Mutating a minibinder against Signaling peptide protein

The starting design is a 64-residue minibinder of three helices, set against a target called Signaling peptide protein.

Starting design: MKMTEQQRKIFARIMERLRERGKDHPDQSTANMYLKMMEEAFNAEDVEELQLLISIFRALLRMQ

Target: MKVKMKCFVTGLIMTSVLFFAADMEGKEHLQKQSNSITVQLEKVYLDGDVSIERHRASLEDKDTFWSQYKGWTLVEQKEDFALFRKQIDDISPLSKANGYIGLSEDGVISTFHGRPDGWAEPIHLFFQIDTSRLESHVEEQLQQGIPFRTKDEFEHVLEVMKPYRNEISF

Co-folded model of the target and the binder:
Amino acid sequence: MKVKMKCFVTGLIMTSVLFFAADMEGKEHLQKQSNSITVQLEKVYLDGDVSIERHRASLEDKDTFWSQYKGWTLVEQKEDFALFRKQIDDISPLSKANGYIGLSEDGVISTFHGRPDGWAEPIHLFFQIDTSRLESHVEEQLQQGIPFRTKDEFEHVLEVMKPYRNEISF
Amino acid sequence: MKMTEQQRKIFARIMERLRERGKDHPDQSTANMYLKMMEEAFNAEDVEELQLLISIFRALLRMQ
């Protein structure tokens, strides 16, 4: 893994030590622990992509805290962590830049970032199709990956493929 | 409601590949949280939730 040494070297440890040393006070340390929480936000897009964002939020006024996340669904809550999720009625920004519909290694209509090459991991699996029913040029297009840049293009490709669906959906 | 045998095989393979890729993620606490959620969804045969969690985990792996 290309990041294993960076994960181990714990820049967080040096940062944490400097942060606590600069604060020096147990009272301030306890206030930070009790007065803030890590919030993670998940946006779920129509193409199955997900974007993740993380930040610290104040808990000093719990009504103010919860009001920030109206329209989100609470998924998980721990003492120092909260996870919220929201459905987005659009394809993801990454898919707008480089989205393709193609076949997974199991013949499942799937989304990809970048052209599928038989080894790529799909973003999301939609439904399995019977490729024997496809015209040769359509099957070839699926193997190369069909680009999509808009919600309408994404939905259109899926609608065209649905008649070829097997009984297996994801 | 129940996973087919084919869905089970496909998801199990995907989950094993994701577990392997997640071993070196800098935020192991978050990675392990999602891996646990995926296992729970798999055992509950909740296909929709499992696929969502798989997509979330792939997004986590891209954040490096």

Helix 3 lies across the target's strands, around target Val50, Ile52 and His124. Helix 1 meets the target's acidic Glu105 and Asp106 and its terminal Phe170, while helix 2 adds hydrogen bonds. All structures and outcomes here are computed predictions, with no experimental check. Each mutant is made from the best design so far, the incumbent, and compared with it. Mutations always refer to the binder.

Problem: Binder Tyr34 hydrogen-bonds to target Gln40 and Glu42, Glu49 grazes target Arg85, and Met63 rests on target Ile52. What do Y34E, E49R and M63V do together?

Solution: Predicted affinity hardly moves. Glu34 and Arg49 find no lasting partner and Val63 only brushes target Ile52, but binder Leu60 now covers that residue, perhaps compensating.

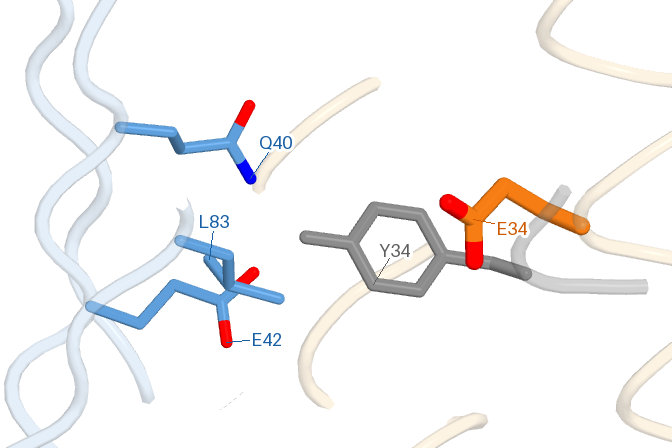
Y34E beside target Gln40, Glu42 and Leu83, with the old side chain gray, the new one orange and target residues blue. Dashes in these pictures mark polar contacts in a single prediction; a bond that most other predictions lack is treated as absent in the text.

Problem: Asp24, in a binder loop, has no regular contact with the target. Does D24Y matter?

Solution: The predicted effect is neutral. Tyrosine is equally unengaged, probably because this position lies outside the interface.

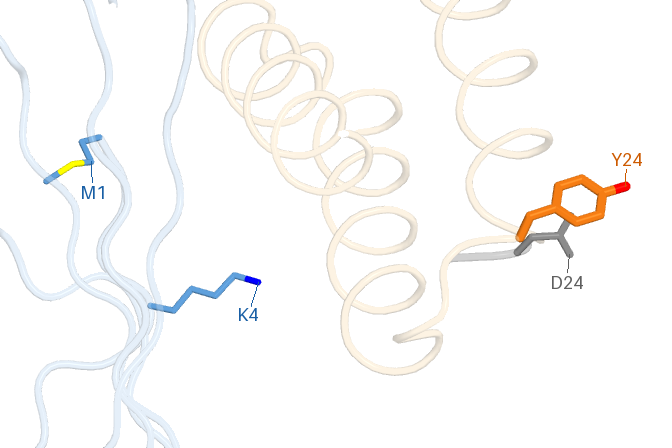
D24Y with target Met1 and Lys4.

Problem: Binder Asp27 forms a salt bridge with target Arg54, Met33 skims target Lys78, and Gln51 lies against target His124 and Leu125, hydrogen-bonding to the latter's backbone. What follows from D27Q, M33F and Q51D?

Solution: Predicted affinity falls. The salt bridge goes, Phe33 has no firm contact, and Asp51 bonds to target His124 but leaves Leu125. Aspartate is shorter than glutamine and lacks its amide donor, which may contribute.

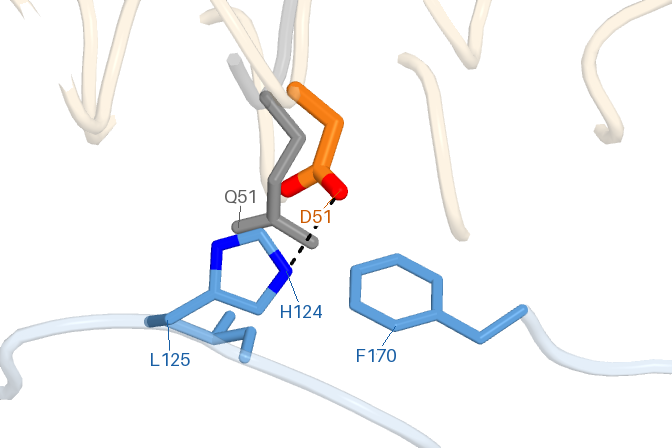
Q51D with target His124, Leu125 and Phe170.

Problem: Binder Met37 has no settled partner, Ser55 hydrogen-bonds to the backbone of target Gly48 and Ile123, and Met63 touches target Ile52. How does a mutant with M37K, S55A and M63Q fare?

Solution: The predicted effect is positive, and all three mutations enter the incumbent. Lys37 just reaches target Glu76, Ala55 sits on target Val50, and Gln63 bonds to the backbone of target Ile52, although bonds to target Arg54 and Glu42 lapse. A methyl group plausibly suits the nonpolar valine, but no mutation can be credited alone.

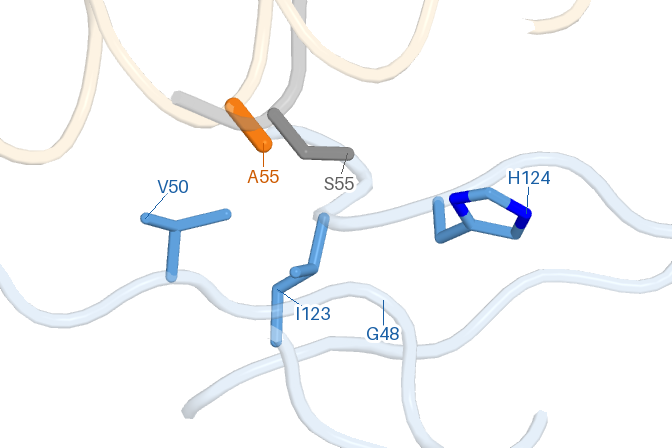
S55A with target Gly48, Val50, Ile123 and His124.

Problem: Binder Arg13 pairs with target Glu105 and Asp106, Thr30 grazes target Arg54, and Gln63 bonds to the backbone of target Ile52. What about R13E, T30V and Q63M?

Solution: There is little predicted change. Glu13 and Val30 disengage, while Met63 lies against target Ile52 and Arg54. The binder shifts, bringing its Ile14 onto target Glu121 and Pro122, which may offset the lost salt bridges.

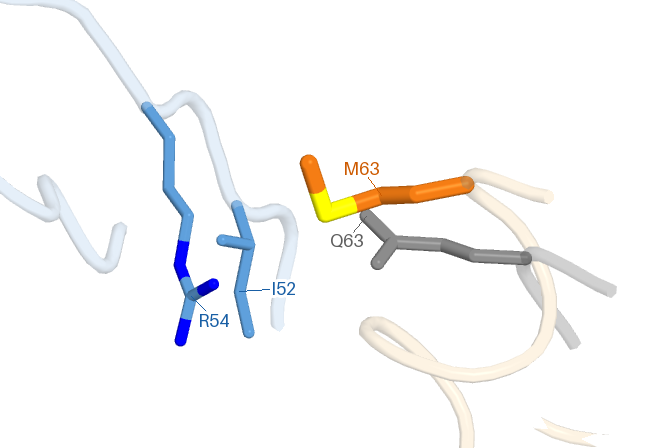
Q63M with target Ile52 and Arg54.

Problem: Binder Leu52, on helix 3, leans on target Val44 and Arg85. What does its isomer do in L52I?

Solution: Predicted affinity holds steady. Isoleucine keeps both partners, suggesting that the exact branching matters little.

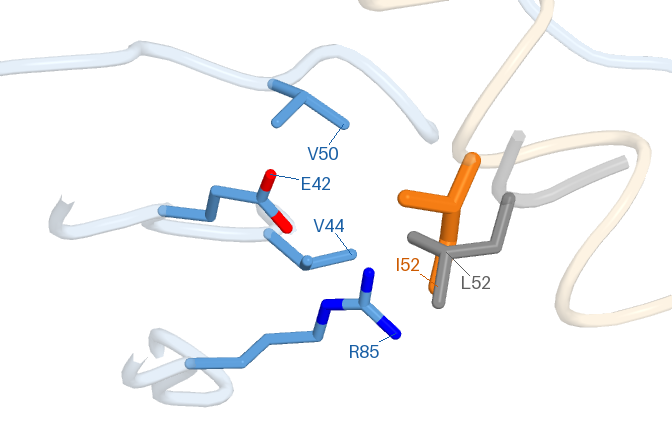
L52I with target Glu42, Val44, Val50 and Arg85.

Problem: On helix 1, Gln7 holds the target's tail from Ile168 to Phe170, Ile10 touches target Asp106 and Phe170, and Arg13 pairs with the acidic loop. What comes of Q7L, I10Q and R13F?

Solution: This mutant has a negative predicted effect. In a shifted pose, Leu7 brushes target Leu125, Gln10 bonds to the backbone of target Pro122, and Phe13 is unpartnered. Loosening both the tail and the acidic loop is a likely cause.

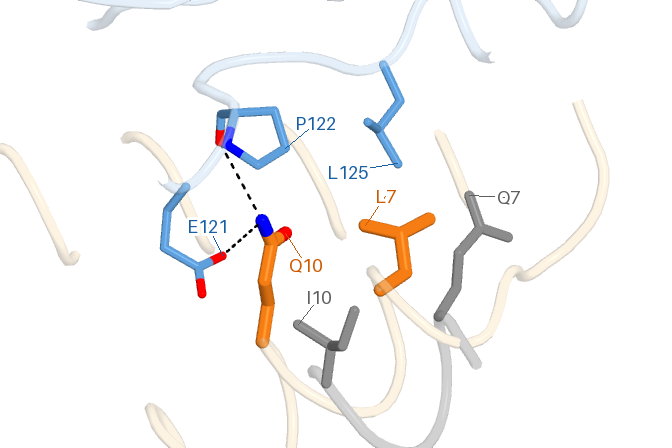
I10Q and Q7L with target Glu121, Pro122 and Leu125, the old binder overlaid on the new pose.

Problem: Binder Ile10 sits against target Asp106 and Phe170. What happens when I10R puts a charge there?

Solution: The prediction is much the same. Arg10 forms a salt bridge with target Glu105, but binder Gln6 and Gln7 leave target Ile168, so gain and loss may cancel.

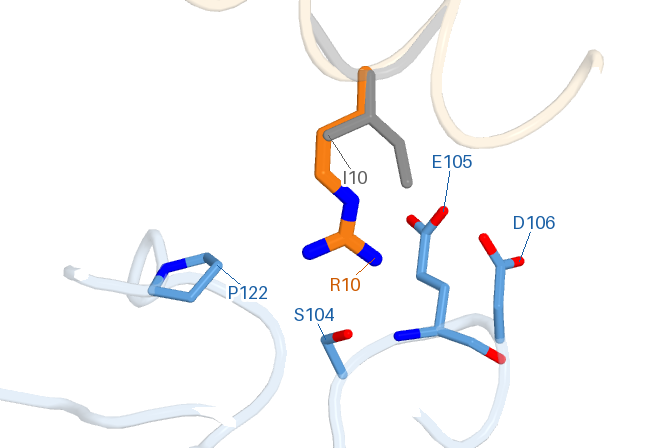
I10R with target Glu105, Asp106 and Pro122, the old binder overlaid on the new pose.

Problem: Binder Gln63 hydrogen-bonds to the backbone of target Ile52. Does shortening it with Q63N make a difference?

Solution: Predicted affinity stays level. Asn63 loses the bond and keeps only a glancing contact, so that bond seems dispensable.

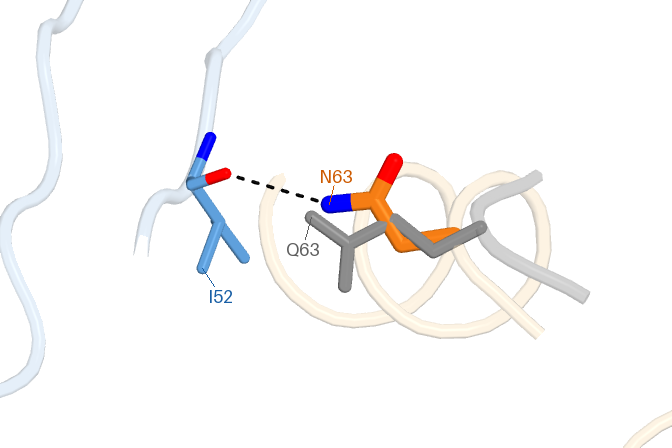
Q63N with target Ile52.

Problem: Binder Gln6 and Gln7 lie along the target's tail, and Leu52 meets target Val44 and Arg85. How do Q6Y, Q7L and L52W turn out?

Solution: Together they lower predicted affinity. Trp52 adds target Val50, but the pose moves, with Tyr6 on target Asp106 and both Leu7 and binder Phe11 off target Phe170. Both Q7L mutants lose these tail contacts, which is suggestive, though neither isolates the mutation.

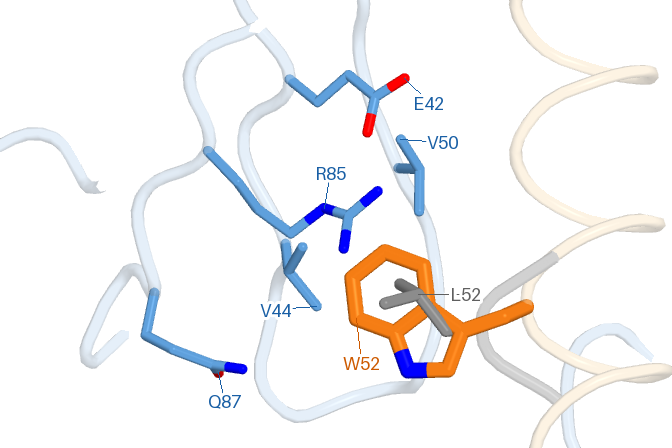
L52W with target Val44, Val50 and Arg85.

Problem: Binder Gln6 touches target Ile168, Gln51 holds target His124 and Leu125, and Arg62 pairs with target Asp49 while contacting Val50 and Leu94. What is the effect of Q6N, Q51W and R62K?

Solution: Predicted affinity falls sharply. Asn6 gains a bond to target Gln128, but Trp51 loses the backbone bond to target Leu125, and Lys62 keeps none of arginine's contacts despite sharing its charge. Either loss could be responsible.

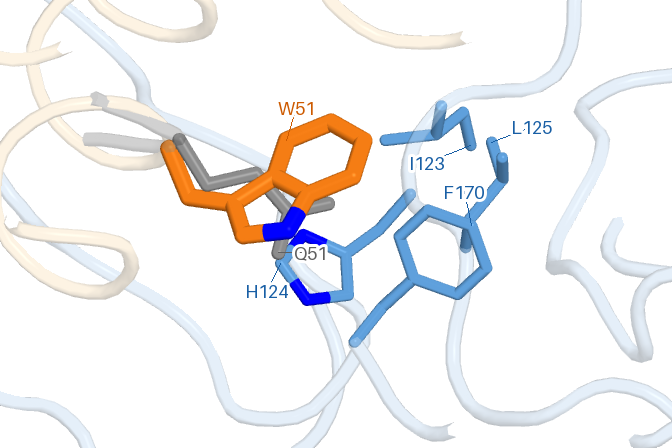
Q51W with target His124, Leu125 and Phe170, the old binder overlaid on the new pose.

Problem: Binder Ile56, midway along helix 3, presses against target Glu42 and Val50. What does I56A do?

Solution: Predicted affinity rises, and this mutant becomes the incumbent. Ala56 keeps target Val50 and leaves Glu42. Binder Gln6, Thr30 and Met33 gain target Gln128, Arg54 and Phe81 respectively, while some tail contacts go. Removing nonpolar bulk beside a charged glutamate may let the helices settle better.

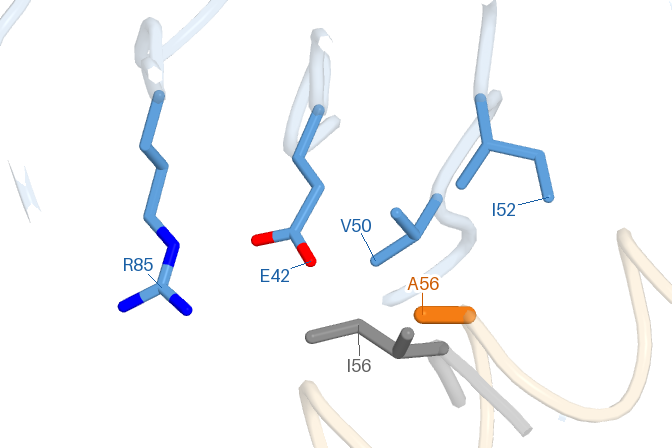
I56A with target Glu42, Val50, Ile52 and Arg85.

Problem: Binder Leu52 now touches target Val44, Val50 and Arg85. How does the polar replacement L52Q compare?

Solution: It is about even in predicted affinity. Gln52 stays on target Val44 and hydrogen-bonds to Arg85, apparently trading nonpolar contact for a polar one.

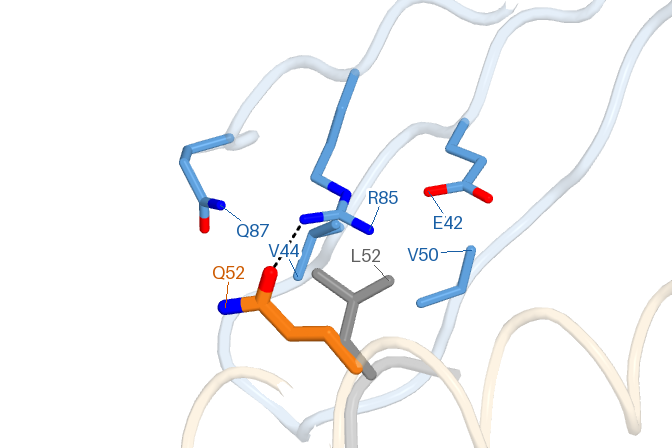
L52Q with target Val44, Val50 and Arg85.

Problem: Binder Gln7 rests on target Phe170, Thr30 bonds to target Arg54, and Ala55 sits on target Val50. Where do Q7K, T30Y and A55R lead?

Solution: The predicted effect is strongly negative. Lys7 and Tyr30 keep those partners, and Arg55 spreads over target Gly48, Asp49, Val50 and Ile123. Binder Leu52 and Ala56 lose target Val50, suggesting that the long arginine props helix 3 away.

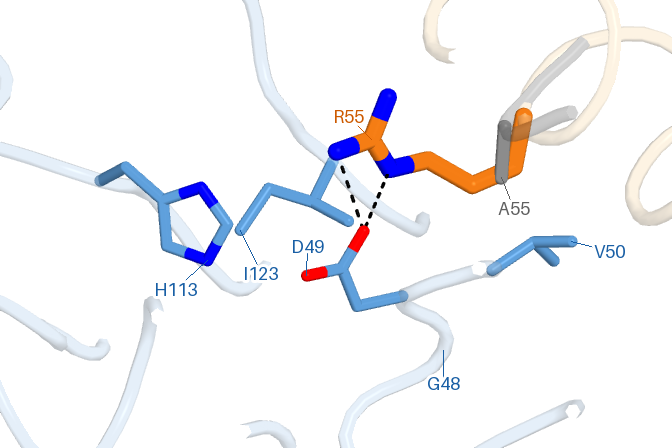
A55R with target Gly48, Asp49, Val50 and Ile123.

Problem: Binder Met33, on helix 2, contacts target Phe81. What does an aromatic ring bring in M33F?

Solution: Predicted affinity is essentially unchanged. Phe33 reaches target Leu83 as well as Phe81, and the contacts do not explain why this earns nothing.

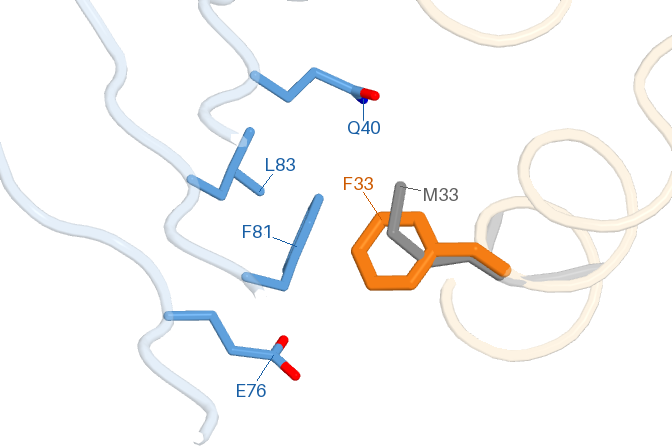
M33F with target Phe81 and Leu83.

Problem: Binder Gln51 hydrogen-bonds to target His124 and the backbone of Leu125, lying against both. What results from Q51N?

Solution: The predicted effect is negligible. Asn51 packs less against target Leu125 but preserves both bonds, which probably lets the shorter amide stand in.

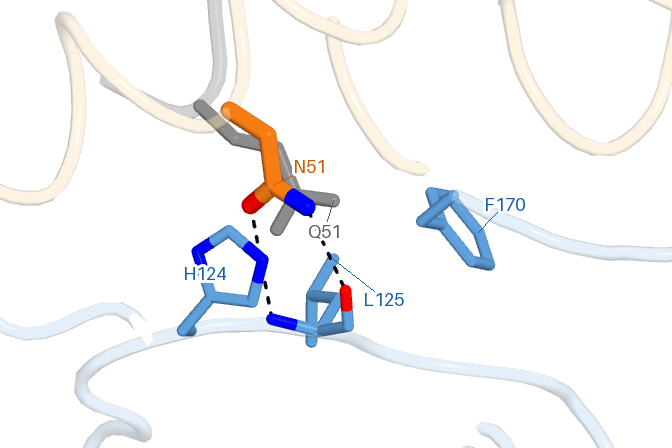
Q51N with target His124, Leu125 and Phe170.

Problem: Binder Arg13 pairs with target Glu105 and Asp106, Gln51 bonds to target His124 and Leu125, and Ala55 touches target Val50. How do R13K, Q51Y and A55K fare?

Solution: A large fall in predicted affinity follows. Lys13 disengages, Tyr51 reaches target Phe170 but loses the His124 bond, and Lys55 bonds to target Gly48 and His124. Crowding at positions 51 and 55 and lost salt bridges may all contribute.

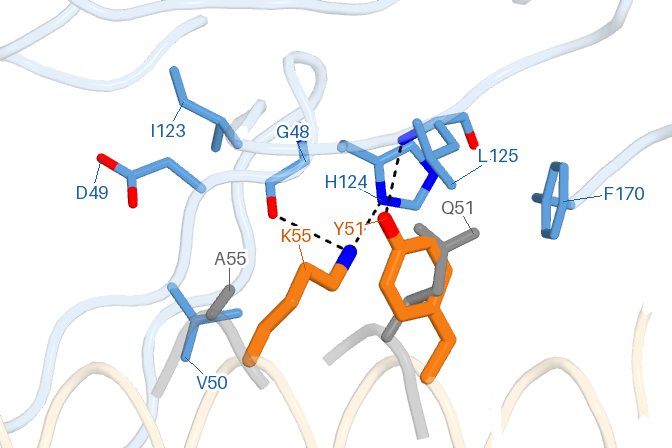
Q51Y and A55K with target Gly48, Val50, His124, Leu125 and Phe170.

Problem: With binder Gln51 bonded to target His124 and Leu125, what does Q51F do alone?

Solution: Its predicted effect is negative. Phe51 lies against target His124, Leu125 and Phe170 but makes neither hydrogen bond. Extra nonpolar contact seems a poor substitute for them.

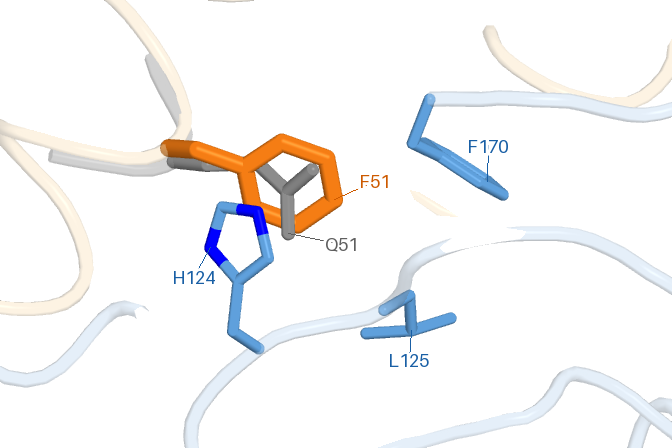
Q51F with target His124, Leu125 and Phe170.

Problem: Binder Thr4 has no stable partner, Gln6 bonds to target Gln128, and Ala55 rests on target Val50. What happens with T4N, Q6L and A55H?

Solution: Predicted affinity falls steeply. Asn4 meets target Ile168, Leu6 touches target Gln128, and His55 adds target Ile123 and His124. Yet binder Leu52 leaves target Val50, and binder Arg17 loses its salt bridge to target Glu105. Bulk at position 55 is again the suspect.

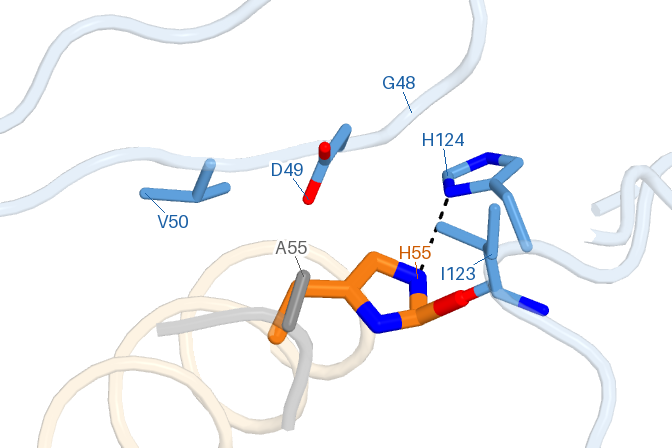
A55H with target Val50, Ile123 and His124.

The best design overall carries M37K, S55A, I56A and M63Q. It is predicted to be far better than the start, and its interface is modelled with confidence.

Final design: MKMTEQQRKIFARIMERLRERGKDHPDQSTANMYLKKMEEAFNAEDVEELQLLIAAFRALLRQQ

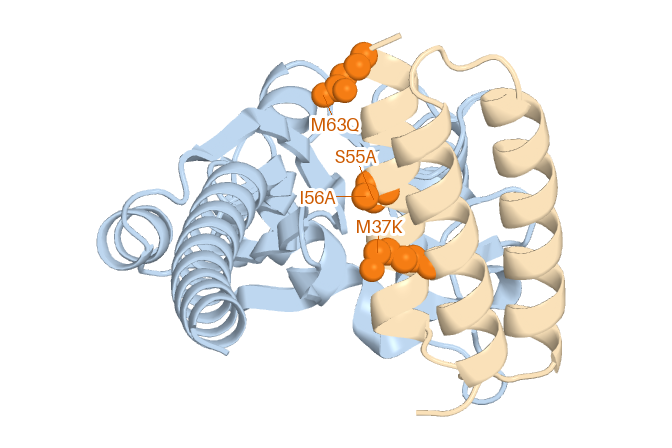
The final complex, with the target pale blue, the binder pale orange and side chains that differ from the start as orange spheres.

The predictions favor a helix 3 with small side chains facing target Val50. Alanine at binder position 56 helps on its own. Alanine at 55 belongs to an improved mutant, whereas arginine, lysine and histidine there all accompany large predicted losses, though always alongside other mutations. Position 51 does best with an amide, glutamine or asparagine, that bonds to target His124 and the Leu125 backbone. Arg62 against target Asp49 also looks worth keeping.

On helix 1, the predictions favor keeping Gln7 and Phe11 against target Phe170. Binder Arg13 and Arg17 complement the acidic loop, although Arg13 can be lost in some combinations. Binder positions 24, 33, 52 and 63 tolerate the single mutations tried. The things to avoid are bulk at 55, aromatic rings and probably aspartate at 51, and combinations that pull helix 1 off target Phe170.